# Designing a nanobody against a halobacterial output domain protein

The target, a halobacterial output domain-containing protein from Haloarculaceae (possibly one domain of it): MRTRSMGEPQSASQAVVEAVAARAGVDPLELETPLYDAIDPDELDALLEGTNRGGRSPVEVTLRYNGYMVTVDGDLTVTITE

The starting nanobody: QVQLVESGGGLVQAGGSLRLSCAASGIIVADNAMAWYRQDPGKQRALVARINPSGEIDYDDSVKGRFTISRDNAKNTVHLQMNSLKPEDTAVYYCNAEDEHRELMYWGQGTQVTVSS

Here is the predicted structure of the unmutated complex.
């Protein structure tokens, strides 16, 4: 199985961790709390996986993670509001 | 799995009324805090109305007496009745669900409300 062609996050959980680590200025492994304390990563990924209906999941999810309020959508765009 | 689908937005003259609906699936309206938020261009989403599982309701001061949030547990829907609309009520309105157990919020895609003078 090959890696994804974009070199960017391929799942909502990966996108969230990477965006928060970047905002905090640390390596993802240095974040104080793991994502699973906020949400099951597999559940988050399943909620936001796209459909063959031509695109993005219609839902956005907001969670509190490592002191940030984090919103992620079906396009894997992450917005941090705190 | 979780979906929130808003409907009922549109163009209305000042003084008019609209009824927004939010059809939920994958989440039980009766068991979660449900809310309507609005978003103005370039601003964060702001609370308009919230109803808790207990039935306790909270409104932003700017809409008290004009807007009413309600839910229909049998249809798993939430509504926002918007009366006496003003041009300043123009915004995209979002249905929001807060799963208190998991401390998660879900958002729909939003529905545009435009109030002309």
């Amino acid at each position: 199985m090959r890696t994804r062609s974009m070199g960017e996050p391929q799942s909502a959980s990966q996108a969230v961790v990477e965006a928060v680590a970047a905002r905090a200025g640390v390596d993802p492994l240095e974040l104080e709390t793991p994502l699973y304390d906020a949400i099951d990563p597999d559940e988050l990924d399943a909620l936001l996986e796209g459909t063959n209906r031509g695109g993005r999941s219609p839902v956005e999810v907001t969670l509190r993670y490592n002191g940030y309020m984090v919103t992620v959508d079906g396009d894997l765009t992450v917005t941090i509001t705190e | 799995q979780v979906q929130l689908v808003e409907s009922g937005g549109g163009l209305v003259q000042a003084g008019g009324s609209l009824r927004l609906s939010c059809a939920a699936s994958g989440i039980i309206v009766a068991d979660n805090a449900m809310a309507w938020y609005r978003q103005d261009p370039g601003k964060q989403r702001a609370l308009v109305a919230r109803i808790n599982p207990s039935g306790e309701i909270d409104y932003d001061d700017s809409v008290k007496g004009r807007f009413t949030i309600s839910r229909d547990n049998a249809k798993n829907t939430v509504h926002l009745q918007m009366n006496s609309l003003k041009p300043e009520d123009t915004a995209v309105y979002y249905c929001n669900a807060e799963d208190e157990h998991r401390e998660l919020m879900y958002w729909g895609q939003g529905t545009q409300v435009t109030v002309s003078s």

The site combined a target strand, Glu60 to Leu63, with hydrophobic residues nearby: Ile39, Pro58 and Val59 in loops and Leu47 in a helix. Binder Met105 and Trp107 paired backbone to backbone with target Thr62 and Glu60, while binder Arg45 and Arg102 formed salt bridges with target Glu60 and Glu43. Numbering runs sequentially along each chain and follows no antibody scheme. All structures and outcomes here came from prediction, and binding was never measured.

## CDR3 along the target strand

Step 1, L104I/M105Q, left predicted binding about the same. Binder Leu104 had packed against target Ile39 and Leu63, whereas isoleucine reached only Ile39. Gln105 kept the backbone hydrogen bond to target Thr62 but lost methionine's packing there, and binder Gln3 lost contact with target Pro58. The starting design remained the running best.

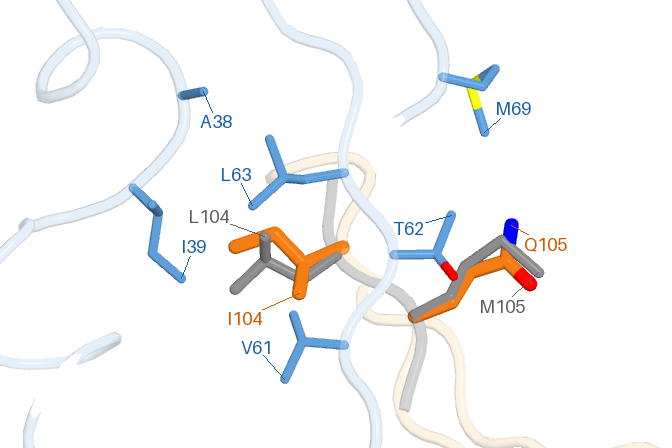
L104I/M105Q near target Ile39, Thr62 and Leu63, with old side chains gray, new ones orange and target residues blue. The close-ups each come from a single predicted structure, whose polar contacts are dashed; some don't hold up in repeat predictions, and the text doesn't count them.

Step 2, R102S/E103F, was inferior by the score and was dropped. Serine gave up binder Arg102's salt bridge to target Glu43, and phenylalanine replaced a glutamate that had only grazed target Thr62, Leu63 and Arg64. The variant could not be placed reliably, so its contacts were unknown.

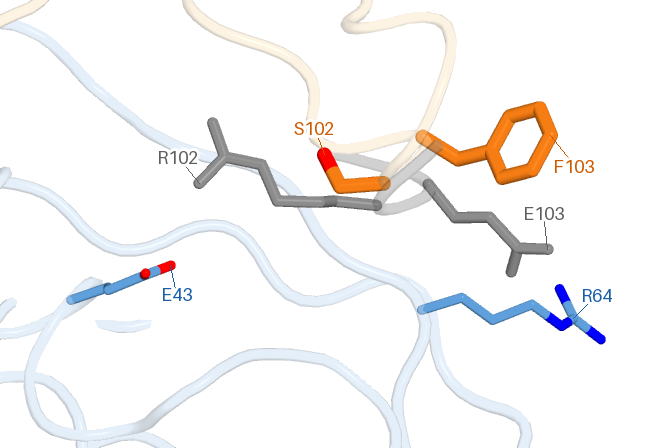
R102S/E103F with target Glu43 and Arg64.

In step 3, R102I/E103Y was predicted to weaken binding and was also discarded. Again the binding geometry was uncertain. Both this pair and the previous one removed the arginine and put an aromatic ring beside it, so either change could have been responsible.

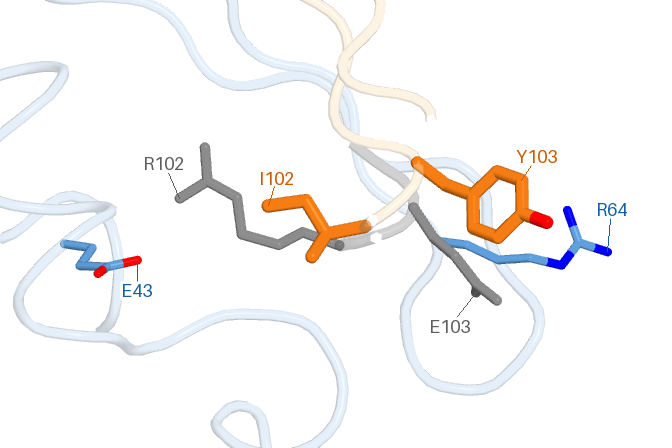
R102I/E103Y with target Glu43 and Arg64.

Step 4, L104Q, brought a large predicted loss and was not kept. No dependable complex emerged, but leucine had rested on target Ile39 and Leu63. A polar amide probably suited that surface poorly, since it would shed water without finding hydrogen-bond partners.

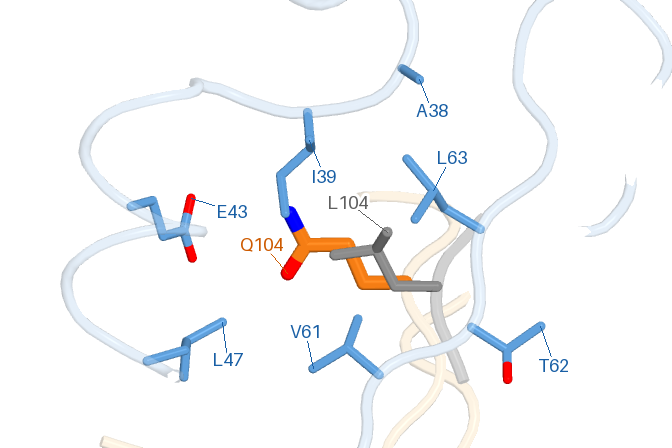
L104Q laid onto the earlier design's pose, near target Ile39, Val61 and Leu63.

M105L, in step 5, was inferior by the score, leaving the starting design in place. Methionine had lain against target Thr62, and the variant's position was too uncertain to show what leucine did. Since unbranched glutamine had been tolerated in step 1, leucine's branched shape may have been the difficulty.

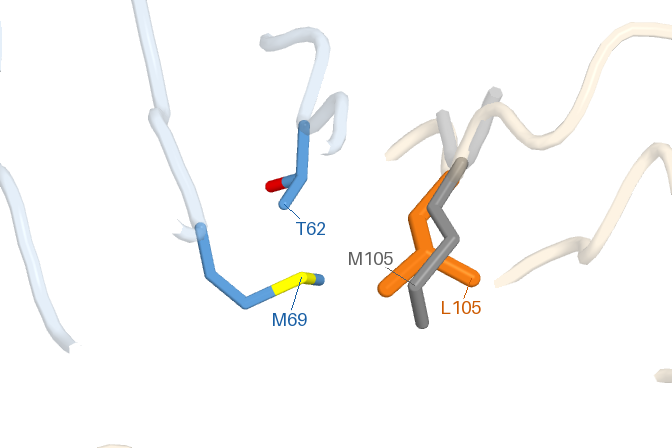
M105L with target Thr62 and Met69.

## The hydrophobic patch beside the strand

Step 6, Y106I, was predicted to strengthen binding and became the running best. Tyrosine had covered target Leu47, Val59 and Val61, and isoleucine retained the first two. Binder Leu104 switched from target Leu63 to Val61, and binder Met105 stopped packing on target Thr62. The smaller, strand-favoring side chain may have let the loop settle more comfortably on the patch.

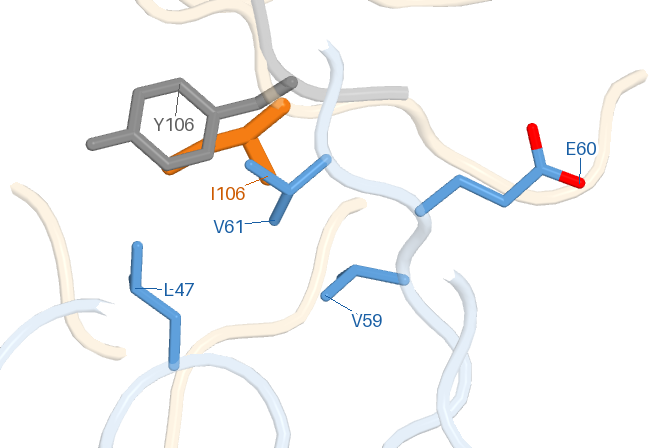
Y106I with target Leu47, Val59 and Val61.

Step 7, L104M, gave a further predicted gain and was carried forward. Methionine kept leucine's contacts with target Ile39 and Val61 and added Glu43 and Leu44, while binder Arg102 now packed against target Glu43. A longer, flexible, still nonpolar side chain apparently reached farther toward the helix.

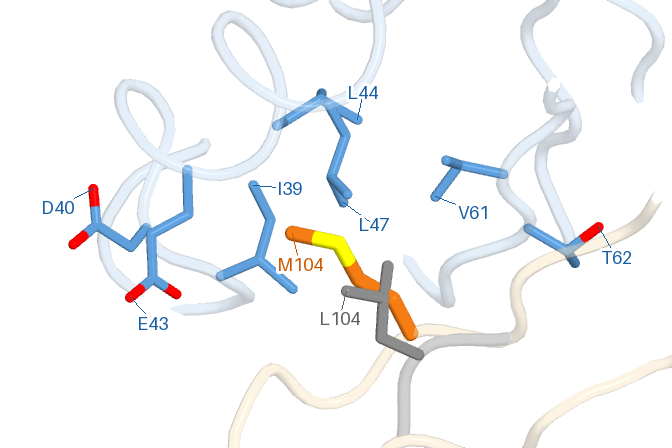
L104M with target Ile39, Glu43, Leu44 and Val61.

## CDR3 and the acidic edge of the site

H101D, in step 8, was predicted to weaken binding sharply and was rejected. Neither histidine nor aspartate touched the target consistently. However, binder Met104 traded target Glu43 and Leu44 for Leu47, and binder Arg102 lost its packing on Glu43. The aspartate may have reshaped the loop or been repelled by this acidic target.

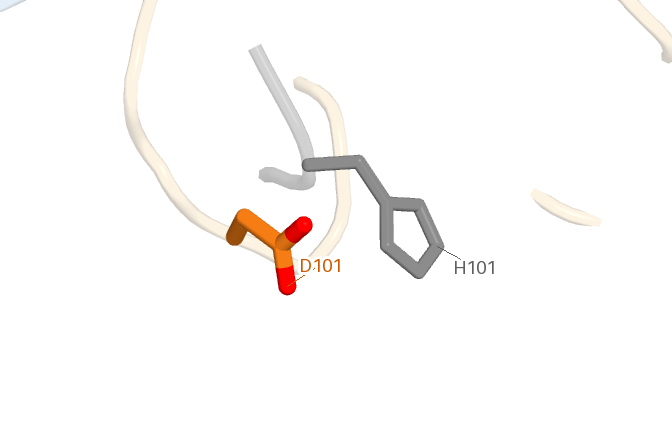
H101D, with no target residue close enough to draw.

Step 9, M105W/I106L, was far inferior by the score and was set aside. Trp105 kept the backbone bond and packed on target Thr62 and Met69, while Leu106 added target Val61 to isoleucine's contacts. Yet binder Met104 and Arg102 shifted just as in step 8. Displacing Met104 from target Leu44 may have outweighed the added packing, though neither swap was tested alone.

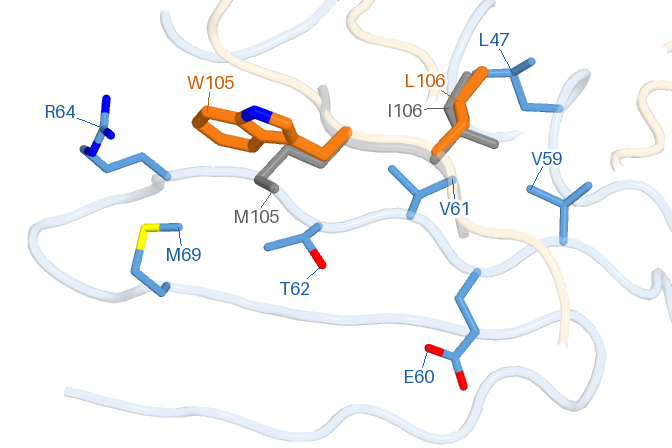
M105W/I106L with target Leu47, Val59, Val61, Thr62 and Met69.

Step 10, S54G/E103R, was superior by the score and became the running best. Binder position 54, in CDR2, had no stable target contact before or after. Glu103 had only brushed the target, whereas Arg103 hydrogen-bonded to the backbone of target Asp37 and Ala38 and packed against Ala38. Binder Arg102 meanwhile lost its packing on target Glu43. Arginine's reach and positive charge plausibly suited this acidic edge, but its contribution was not separated from the glycine's.

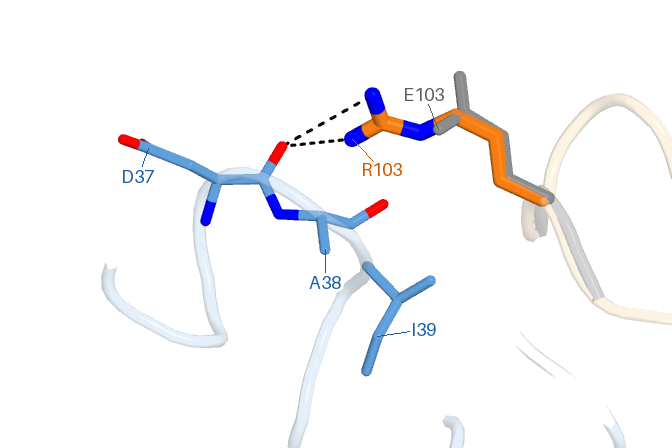
E103R with target Asp37, Ala38 and Ile39.

## CDR1, CDR2 and the rim of CDR3

Step 11, I28T, made no real difference to predicted binding and was not adopted. This CDR1 position held no lasting target contact with either side chain, which probably explained why greater polarity mattered little.

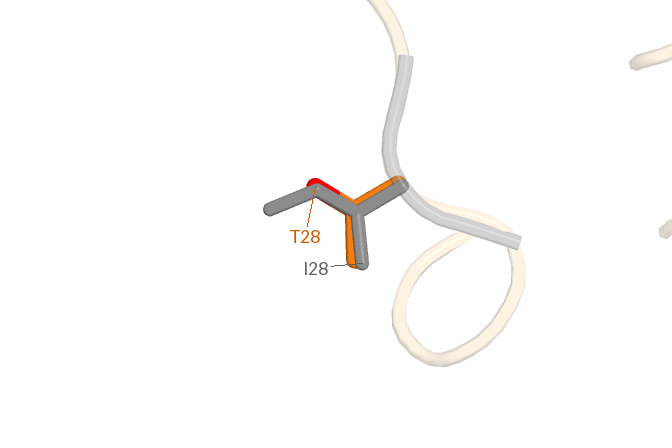
I28T, with no target residue close enough to draw.

With E56S/R102Q, step 12 produced a predicted loss, so the running best stood. Binder position 56, in CDR2, had no stable contact either way. Arg102 by then only skimmed target Ile39, Glu43 and Leu47, while glutamine packed against Glu43. That contact may not have repaid the loss of a positive charge near the target's carboxylates.

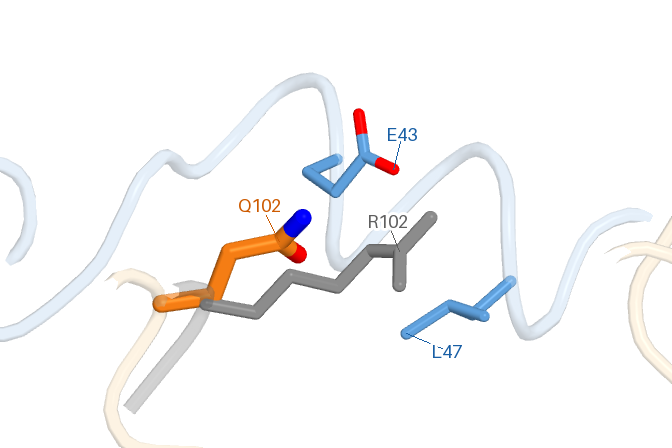
R102Q with target Glu43 and Leu47.

D31G, in step 13, left the prediction essentially unchanged and was not retained. Neither residue at this CDR1 position engaged the target steadily. Removing a negative charge away from the interface evidently offered little.

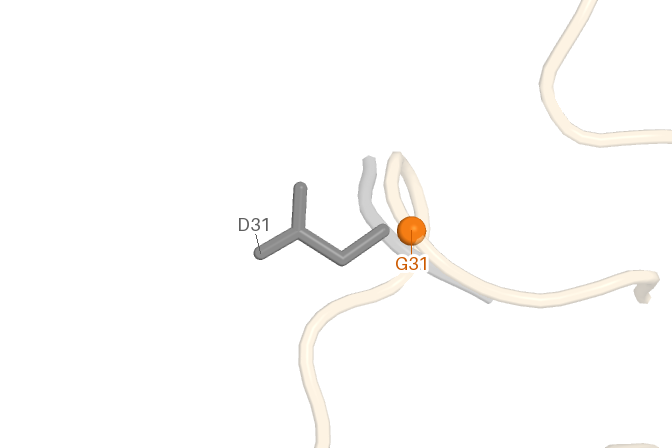
D31G, with no target residue close enough to draw.

Step 14, M105A, was predicted to weaken binding and was dropped. Alanine preserved the backbone bond to target Thr62, methionine's only firm contact by then, so the contacts did not explain the loss. A longer side chain may have shielded the strand pairing from water.

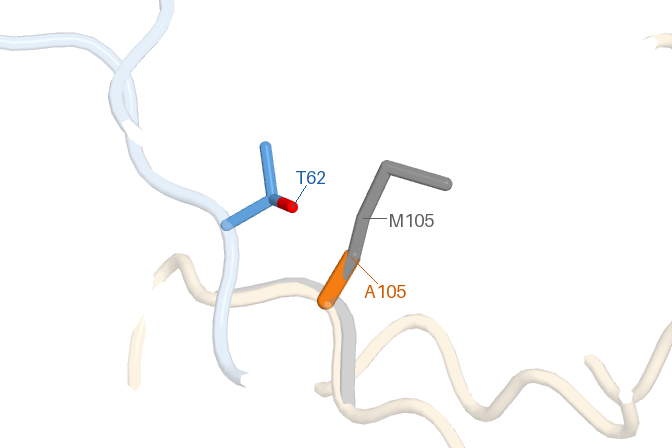
M105A with target Thr62.

Step 15, A30G/R102Q, was inferior by the score and was not kept. Binder position 30, in CDR1, made no consistent contact before or after, and Gln102 again packed on target Glu43. A second loss with R102Q pointed toward the arginine's charge, although this swap was never made alone.

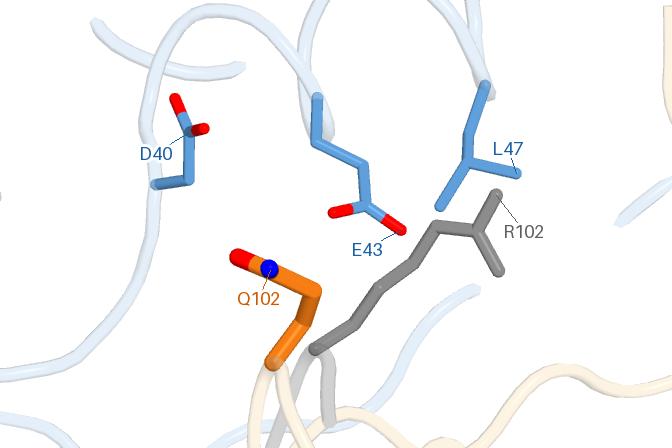
R102Q with target Asp40, Glu43 and Leu47.

In step 16, N52D/E56S left predicted binding about level, and the running best was unchanged. Neither CDR2 position held a steady target contact in either form. The tolerance of E56S here suggested that R102Q had caused the loss in step 12.

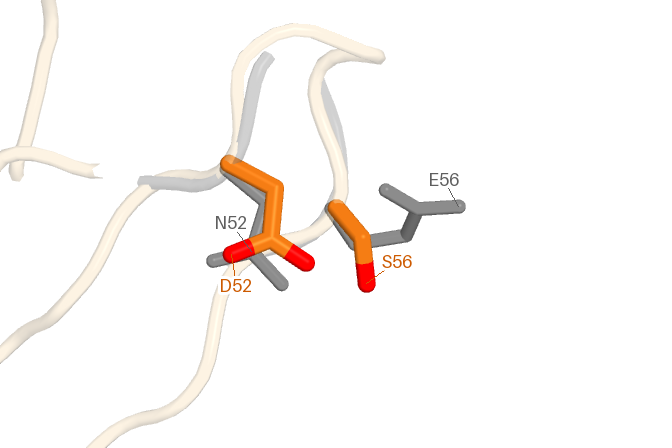
N52D/E56S, with no target residue close enough to draw.

## The complete interface

The best design overall came from step 10 and carried S54G/E103R/L104M/Y106I. It was far superior to the start by the score, and its interface was predicted with confidence.

Its sequence: QVQLVESGGGLVQAGGSLRLSCAASGIIVADNAMAWYRQDPGKQRALVARINPGGEIDYDDSVKGRFTISRDNAKNTVHLQMNSLKPEDTAVYYCNAEDEHRRMMIWGQGTQVTVSS

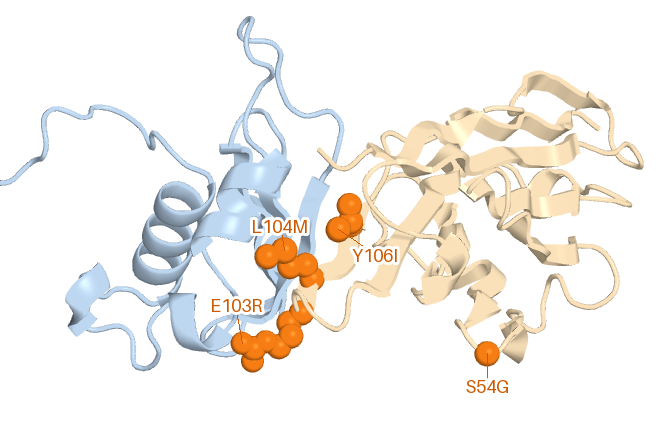
The final complex, with the target pale blue, the binder pale orange and side chains that differ from the start as orange spheres.

The predictions favored a binder that paired with the target strand, joining binder Met105 to target Thr62 and binder Trp107 to target Glu60 through their backbones. The framework supplied further anchors, none of them varied: Trp107 also contacted target Val61 and Thr62, Arg45 bridged to target Glu60, Val2 rested on target Leu47, and Gln3 and Gln109 on target Pro58.

Within CDR3, they favored flexible, nonpolar methionine at 104 against target Ile39, Leu44 and Val61, and compact isoleucine at 106 against target Leu47 and Val59. A long, unbranched side chain seemed to suit 105. Arginine was preferred at 102, and at 103 where it reached the backbone of target Asp37 and Ala38, though both preferences rested on paired swaps.

The predictions argued against aspartate at 101, glutamine at 104, and leucine or alanine at 105. They also disfavored M105W/I106L and the loss of Arg102, with or without an aromatic residue at 103. Swaps confined to CDR1 or CDR2 offered no predicted gain.